Scientist: The target is a DUF6915 domain-containing protein from Solidesulfovibrio, possibly just one domain of it. Where is the site?

Colleague: It spans the target's N-terminus, the stretch from Asp27 to Arg38, and residues around Met74 and Leu95. Every structure and every gain, loss or tie here is a computational estimate, not a measurement.

Scientist: The target sequence is MASFEQHCQETQNILGKRYEAVHKWLDEFFLVPPYGTRHRRLRHHEAGIREVERLFGLEAAKAARIHILMDLRMEGWRDGDPFPCDEAHFVDLGLW

The starting binder, a nanobody, is QVQLVESGGGSVQAGGSLRLSCAASGNTSEIDMMGWFRQAPGKEREGVAALFPADGFTYYADSVKGRFTVSLDNAKNTVYLQMNSLKPEDTALYYCAADLEGGRGRRGGGLGFDYWGQGTQVTVSA

Modelled complex:
Amino acid sequence: MASFEQHCQETQNILGKRYEAVHKWLDEFFLVPPYGTRHRRLRHHEAGIREVERLFGLEAAKAARIHILMDLRMEGWRDGDPFPCDEAHFVDLGLW
Amino acid sequence: QVQLVESGGGSVQAGGSLRLSCAASGNTSEIDMMGWFRQAPGKEREGVAALFPADGFTYYADSVKGRFTVSLDNAKNTVYLQMNSLKPEDTALYYCAADLEGGRGRRGGGLGFDYWGQGTQVTVSA
């Protein structure tokens, strides 16, 4: 996974803002028991992006998608691979 | 291949300090995250701290924030965990772990890390 600063820098480059609150919300459960580094199944999916839109607005939802794609690509995800829809789908794809 | 060797564990009274070391060897240039984990008897292994070598960013579990500091010596490929103001609740077997970039099929053993050390015991007495 990418660090908080790496995510902020990427959304700064692409969208012109750091979106720190979005990145903190997406990674809120990192290292939190029982999840540890397996926290992404909780928020790193389409349902999580919709929640970011609800909480922070439409432009923030774009930052959330950028964040999740960066993490997926670092784990080997490529264009054409299925994007996770929700927590169950995330787990089913073996992305956890 | 990466090998991780922890050291620095021991016994200390509550309020004391210890410094753990994790020496990494092998193909260390591919490491994108290093972490410290701990497991107390009868409990699940939990994350303590993580460090990202590329930018030096760190994460801490809430239970250790302000007391523990993770750091990296790039020249020695060694990660440290400075543990201050130790409590009996910190008693556990402490593991170093490393995650390599770029491999879906390389995720071993859970918690998202590819390589693990054998652990070093920390015991904090009241």

Numbering is sequential along each chain, not an antibody scheme. What about the binder edits Phe52 to Leu and Tyr59 to Ile, in CDR2? Phe52 rests on target Met1, Ala2 and Ser3, while Tyr59 touches target Phe30 and hydrogen-bonds to the Phe4 backbone.

Colleague: Predicted binding is reduced, and the mutant has no reliable pose. Losing either ring could be responsible.

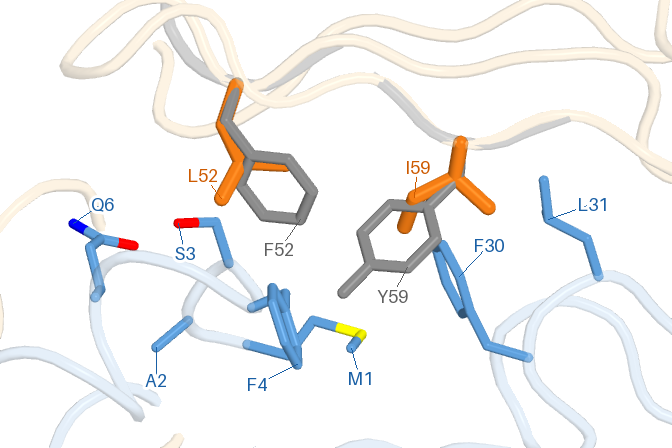
Phe52 to Leu and Tyr59 to Ile, overlaid on the earlier pose near target Met1 to Phe4 and Phe30, with old side chains gray, new ones orange and target residues blue. Here and below, any dashes link polar atoms that lie close in one sampled model; the text counts only contacts that most of the models share.

Scientist: And Asp55 to Pro with Phe57 to Glu? In CDR2, Asp55 hydrogen-bonds to target Ser3, and Phe57 lies against Ser3 and Phe4.

Colleague: The pair is computed to be unfavorable, again with an uncertain pose. It removes both a hydrogen-bonding group and an aromatic surface, and either may matter.

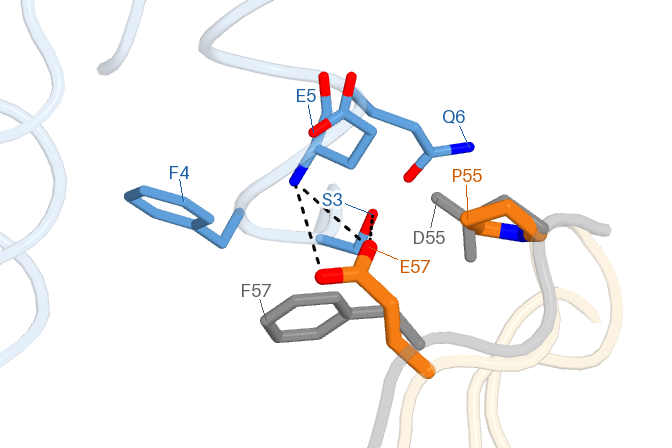
Asp55 to Pro and Phe57 to Glu beside target Ser3 to Gln6.

Scientist: What about Asp32 to Asn in CDR1 with Gly110 to Pro in CDR3? Asp32 grazes target Met1 and Met74, and Gly110 grazes Arg38.

Colleague: Predicted binding is improved, making this the working design. Asn32 hydrogen-bonds to the target's Met1 backbone and Pro110 still grazes Arg38, though binder Arg104 leaves target Trp77. The new bond or a stiffer loop could explain the gain.

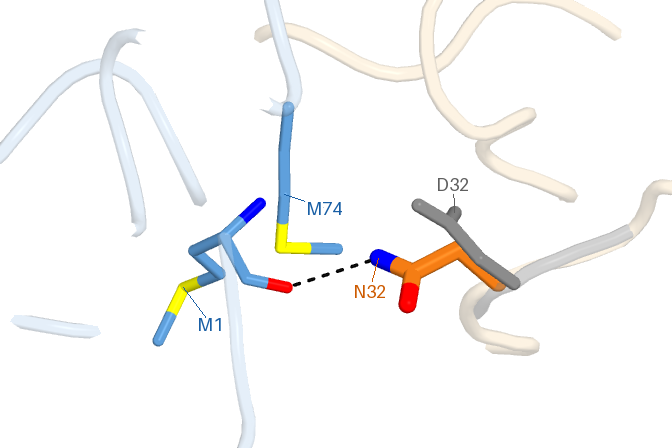
Asp32 to Asn near target Met1 and Met74.

Scientist: Suppose Phe52 to Leu comes with Arg106 to Met, where CDR3 meets target Gly94 and Leu95?

Colleague: Predicted binding is sharply reduced, with no trustworthy pose. Both mutants carrying Leu52 fare poorly, which casts suspicion on it without isolating it.

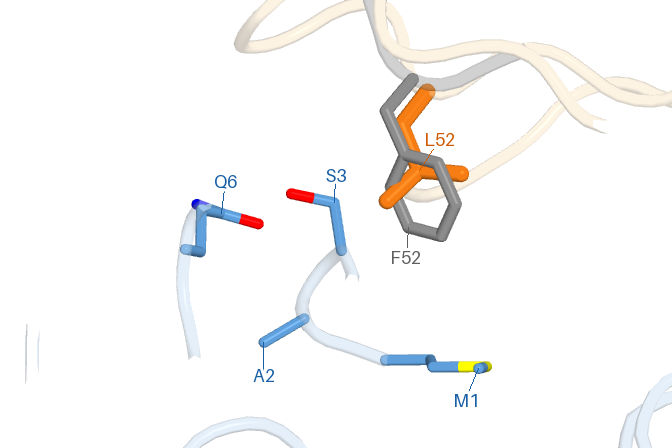
Phe52 to Leu beside target Met1, Ala2 and Ser3.

Scientist: And Phe52 to Asp alone, at that same N-terminal contact?

Colleague: That is computed to be strongly unfavorable, and the pose is unresolved. A small, charged side chain probably cannot replace the ring's broad cover of the target's first residues.

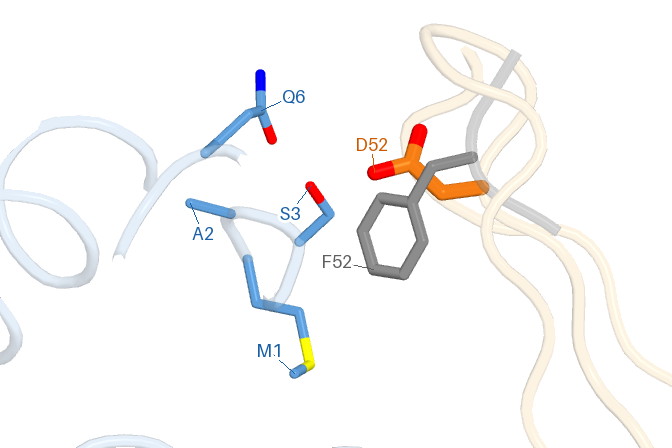
Phe52 to Asp beside target Met1, Ala2 and Ser3.

Scientist: Glu101 in CDR3 leans on target Met74. What does Glu101 to Pro do?

Colleague: It is computed to be favorable and joins the working design. Pro101 only brushes Met74, so contacts don't explain the gain. Proline may steady the loop, or it may help to remove an acid near target Glu75.

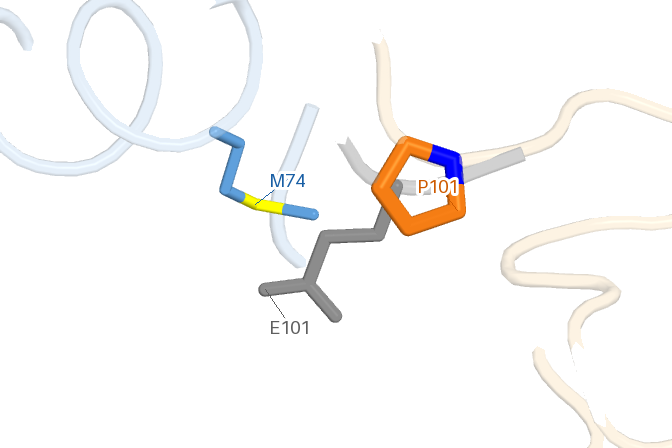
Glu101 to Pro next to target Met74.

Scientist: How about Tyr59 to Trp with Leu111 to Ile? Tyr59 meets target Phe4 and Phe30, while Leu111 in CDR3 touches Pro34 and pairs backbones with Thr37.

Colleague: Together they reduce predicted binding. Trp59 reaches target Phe30 and Leu31 but loses the Phe4 bond, and Ile111 shifts to Gly36 while holding Thr37. Binder Ala50 and Phe52 also lose contacts, so despite gains elsewhere, the larger ring may disturb the fit.

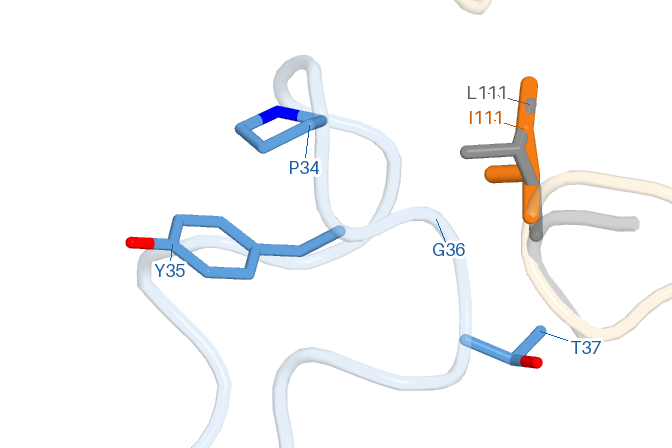
Leu111 to Ile along target Pro34 to Thr37.

Scientist: What if the only edit is Tyr59 to Gly, at that Phe4 and Phe30 contact?

Colleague: Predicted binding is reduced. Gly59 merely skims target Leu31. Tyrosine seems to suit this spot by supplying both a ring for packing and a hydroxyl for bonding.

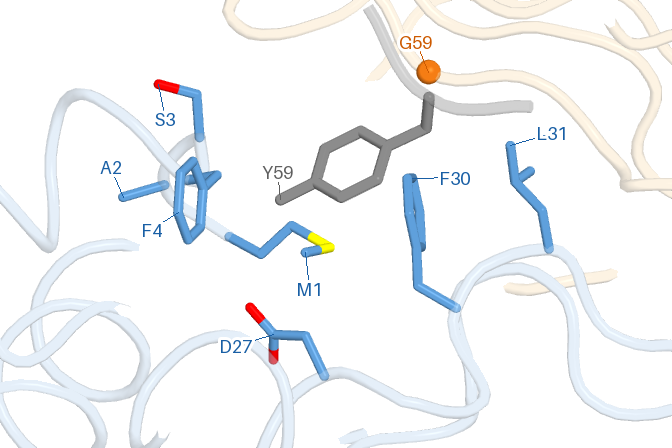
Tyr59 to Gly near target Phe4, Phe30 and Leu31.

Scientist: And Phe57 to Asp with Asp99 to Gly? Phe57 covers target Ser3 and Phe4, and Asp99 in CDR3 sits near the like-charged Glu75.

Colleague: The mutant is computed to be very unfavorable. Asp57 bonds to the target's Phe4 and Glu5 backbone but stops packing against Phe4. Gly99 makes no lasting contact, and binder Gly102 loses its bond to target Met74. Lost packing or a looser CDR3 may outweigh the relief from repulsion.

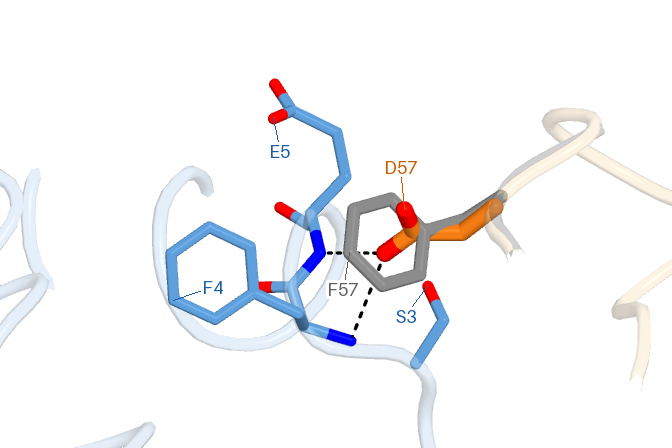
Phe57 to Asp beside target Ser3, Phe4 and Glu5.

Scientist: What about Phe52 to Tyr, over target Met1 to Ser3, with Leu111 to Met, by Pro34 and Thr37?

Colleague: Predicted binding is essentially unchanged, so neither is kept. Tyr52 hydrogen-bonds to the target's Met1 and Ala2 backbone, and Met111 stretches along Pro34 to Gly36. Keeping a ring at 52 appears tolerable, but the added contacts bring no net gain.

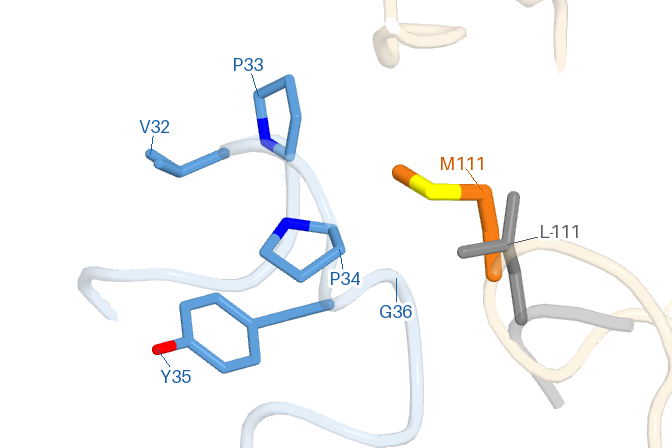
Leu111 to Met along target Val32 to Gly36.

Scientist: And Phe57 to Tyr, against target Ser3 and Phe4?

Colleague: This improves predicted binding and enters the working design. Tyr57 keeps the same packing, while binder Arg104 gains a bond to the target's Gly76 backbone. The hydroxyl has no evident partner, so the reason is unclear.

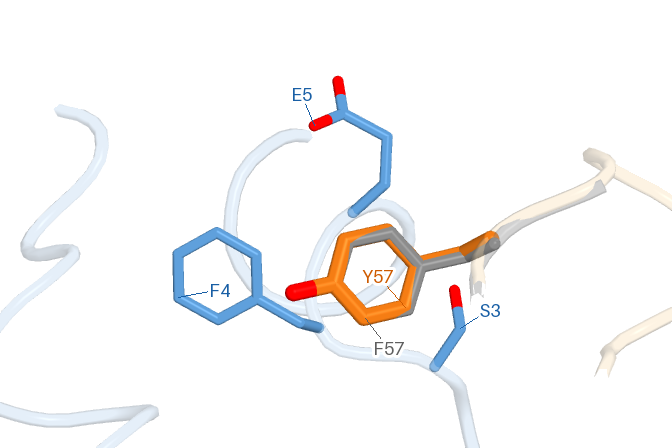
Phe57 to Tyr beside target Ser3, Phe4 and Glu5.

Scientist: What of Asp99 to Asn with Gly103 to Asp in CDR3? Asp99 now skims target Met1 and Thr37, and Gly103 skims Glu75.

Colleague: The pair is computed to be about neutral and is left out. Both positions stay peripheral, which may be why. Binder Gly102 loses its bond to target Glu75, and binder Arg107 nears the like-charged Arg40, with no apparent net cost.

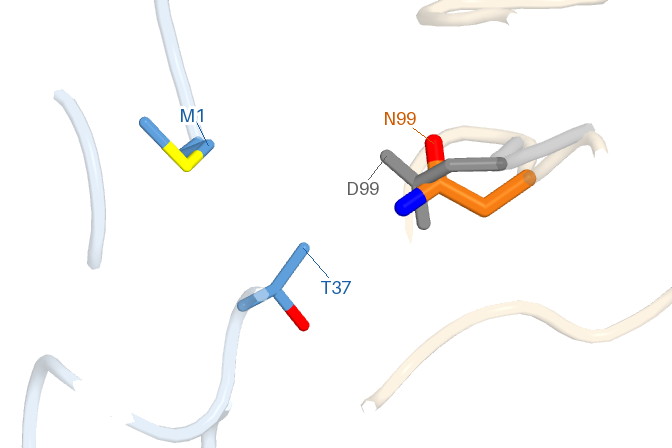
Asp99 to Asn near target Met1 and Thr37.

Scientist: The backbone of Gly102 in CDR3 bonds to target Met74 and Glu75. How does Gly102 to Leu fare?

Colleague: It is computed to be unfavorable. Leu102 loses those bonds, and binder Arg104 loses its bond to target Gly76. Glycine probably lets the loop approach more closely than a bulky residue can.

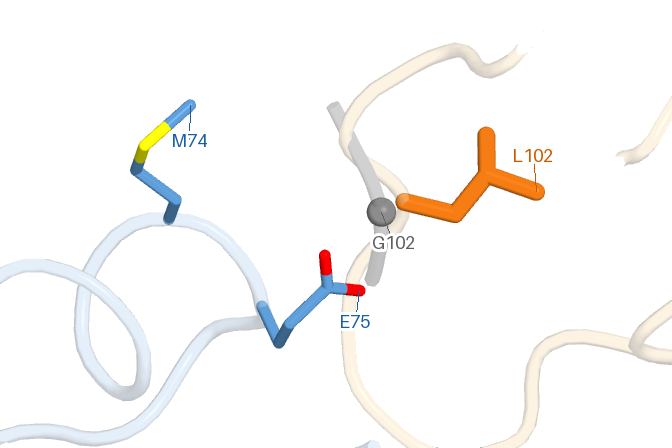
Gly102 to Leu near target Met74 and Glu75.

Scientist: And Tyr57 to Asp with Leu111 to Arg? Tyr57 covers target Ser3 and Phe4, and Leu111 meets Pro34, Tyr35 and Thr37.

Colleague: Predicted binding is greatly reduced. Asp57 bonds to the target's Glu5 backbone but gives up Phe4, and Arg111 only grazes Arg38. Both put charge where nonpolar packing was, so either could be costly.

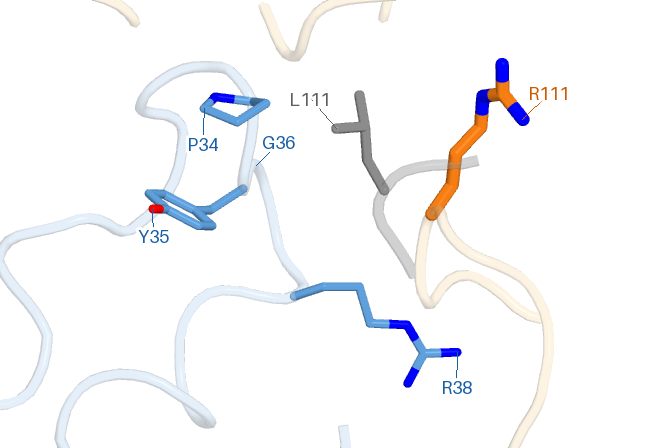
Leu111 to Arg near target Pro34 to Gly36 and Arg38.

Scientist: In CDR1, what about Glu30 to Ser with Met33 to Ile? Glu30 has no stable contact, while Met33 touches target Met1 and Phe30.

Colleague: Predicted binding is improved, and the working design takes both. Ser30 stays clear of the target and Ile33 keeps the same partners, so contacts offer no explanation. A more rigid side chain or one less negative charge might help.

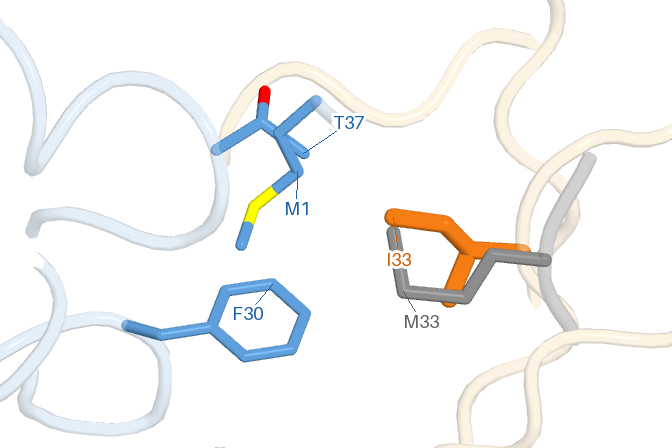
Met33 to Ile among target Met1, Phe30 and Thr37.

Scientist: And Arg107 to Gln with Leu111 to Met? In CDR3, Arg107 makes a backbone hydrogen bond with target Arg38, and Leu111 lies along Pro34, Tyr35 and Thr37.

Colleague: There is little change in predicted binding, so the working design stands. Gln107 loses its contact, while Met111 spreads over target Pro33 to Gly36 and retains the Thr37 bond. The effects may cancel, or both may be small.

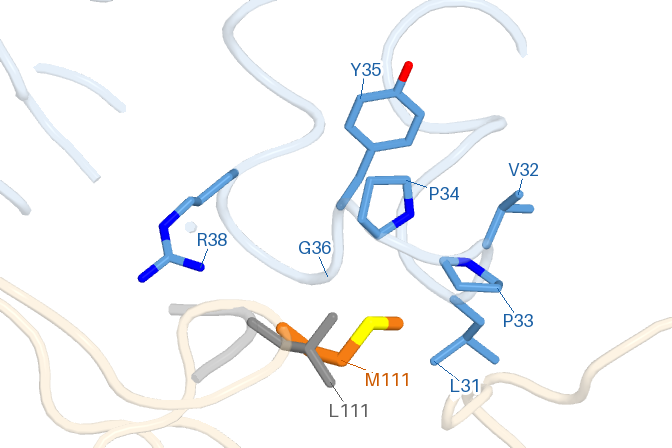
Leu111 to Met along target Leu31 to Gly36.

Scientist: What about Phe52 to Asp with Tyr57 to Phe, where the two rings cover target Met1 to Phe4?

Colleague: That mutant is computed to be highly unfavorable and has no dependable pose. Asp52 is the likelier cause, since it has a similar effect alone and earlier designs accommodate Phe57.

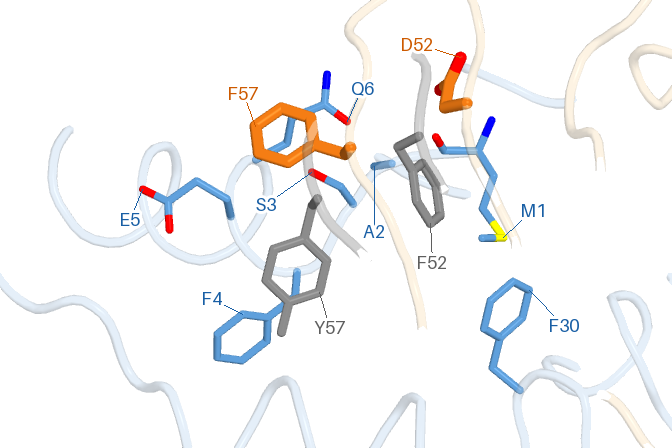
Phe52 to Asp and Tyr57 to Phe near target Met1 to Gln6 and Phe30.

Scientist: Phe113 in CDR3 presses against target Phe30 and Thr37. What happens with Phe113 to Leu?

Colleague: Predicted binding is reduced. Leu113 keeps Thr37 but loses Phe30, and binder Gly108 and Gly109 lose their bonds to target Arg38. Despite new packing elsewhere, the ring seems to help seat the loop.

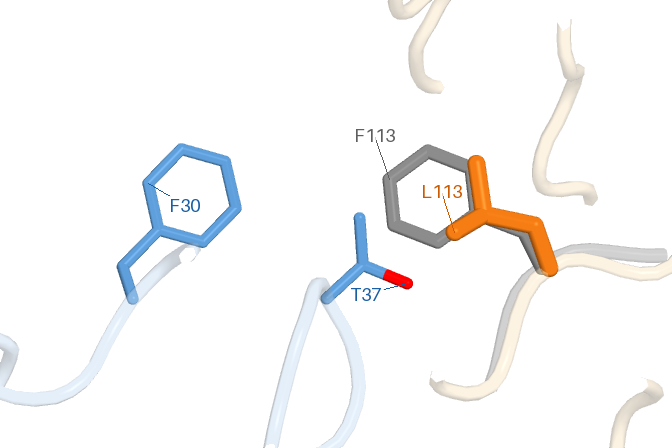
Phe113 to Leu beside target Phe30 and Thr37.

Scientist: Which design is best overall?

Colleague: The one carrying Ser30, Asn32, Ile33, Tyr57, Pro101 and Pro110. Its predicted binding is greatly improved over the start, and its interface is modelled with confidence.

Its sequence is QVQLVESGGGSVQAGGSLRLSCAASGNTSSINIMGWFRQAPGKEREGVAALFPADGYTYYADSVKGRFTVSLDNAKNTVYLQMNSLKPEDTALYYCAADLPGGRGRRGGPLGFDYWGQGTQVTVSA

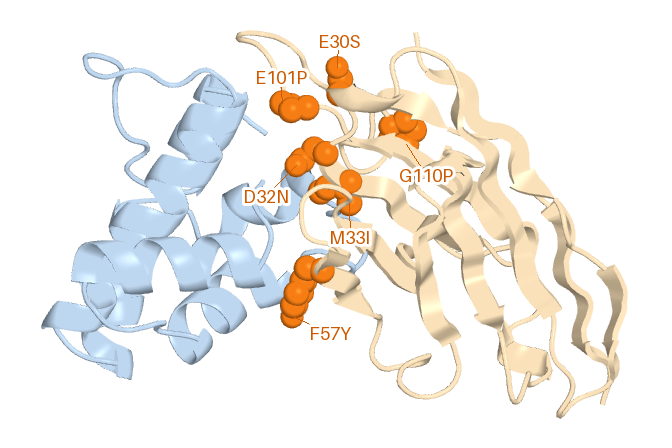
The final complex, with the target pale blue, the binder pale orange and side chains that differ from the start as orange spheres.

Scientist: So what does this target want from a binder?

Colleague: The predictions favor aromatic rings at binder positions 52 and 57 over the target's N-terminus, with tyrosine preferred at 57, and Tyr59 bridging target Phe4 and Phe30. Binder Ile33 and Phe113 complete the nonpolar cover of Phe30, while Asn32 and Asp55 bond to target Met1 and Ser3.

In CDR3, they favor Pro101, a small Gly102, and leucine or methionine at 111 along the target's Pro34 loop. The best design also has backbone bonds to target Thr37 and Arg38, and a salt bridge from binder Arg104 to target Asp81. The predictions argue against acids at 52 or 57, bulk at 102, losing the rings at 59 or 113 and, less certainly, charge at 111.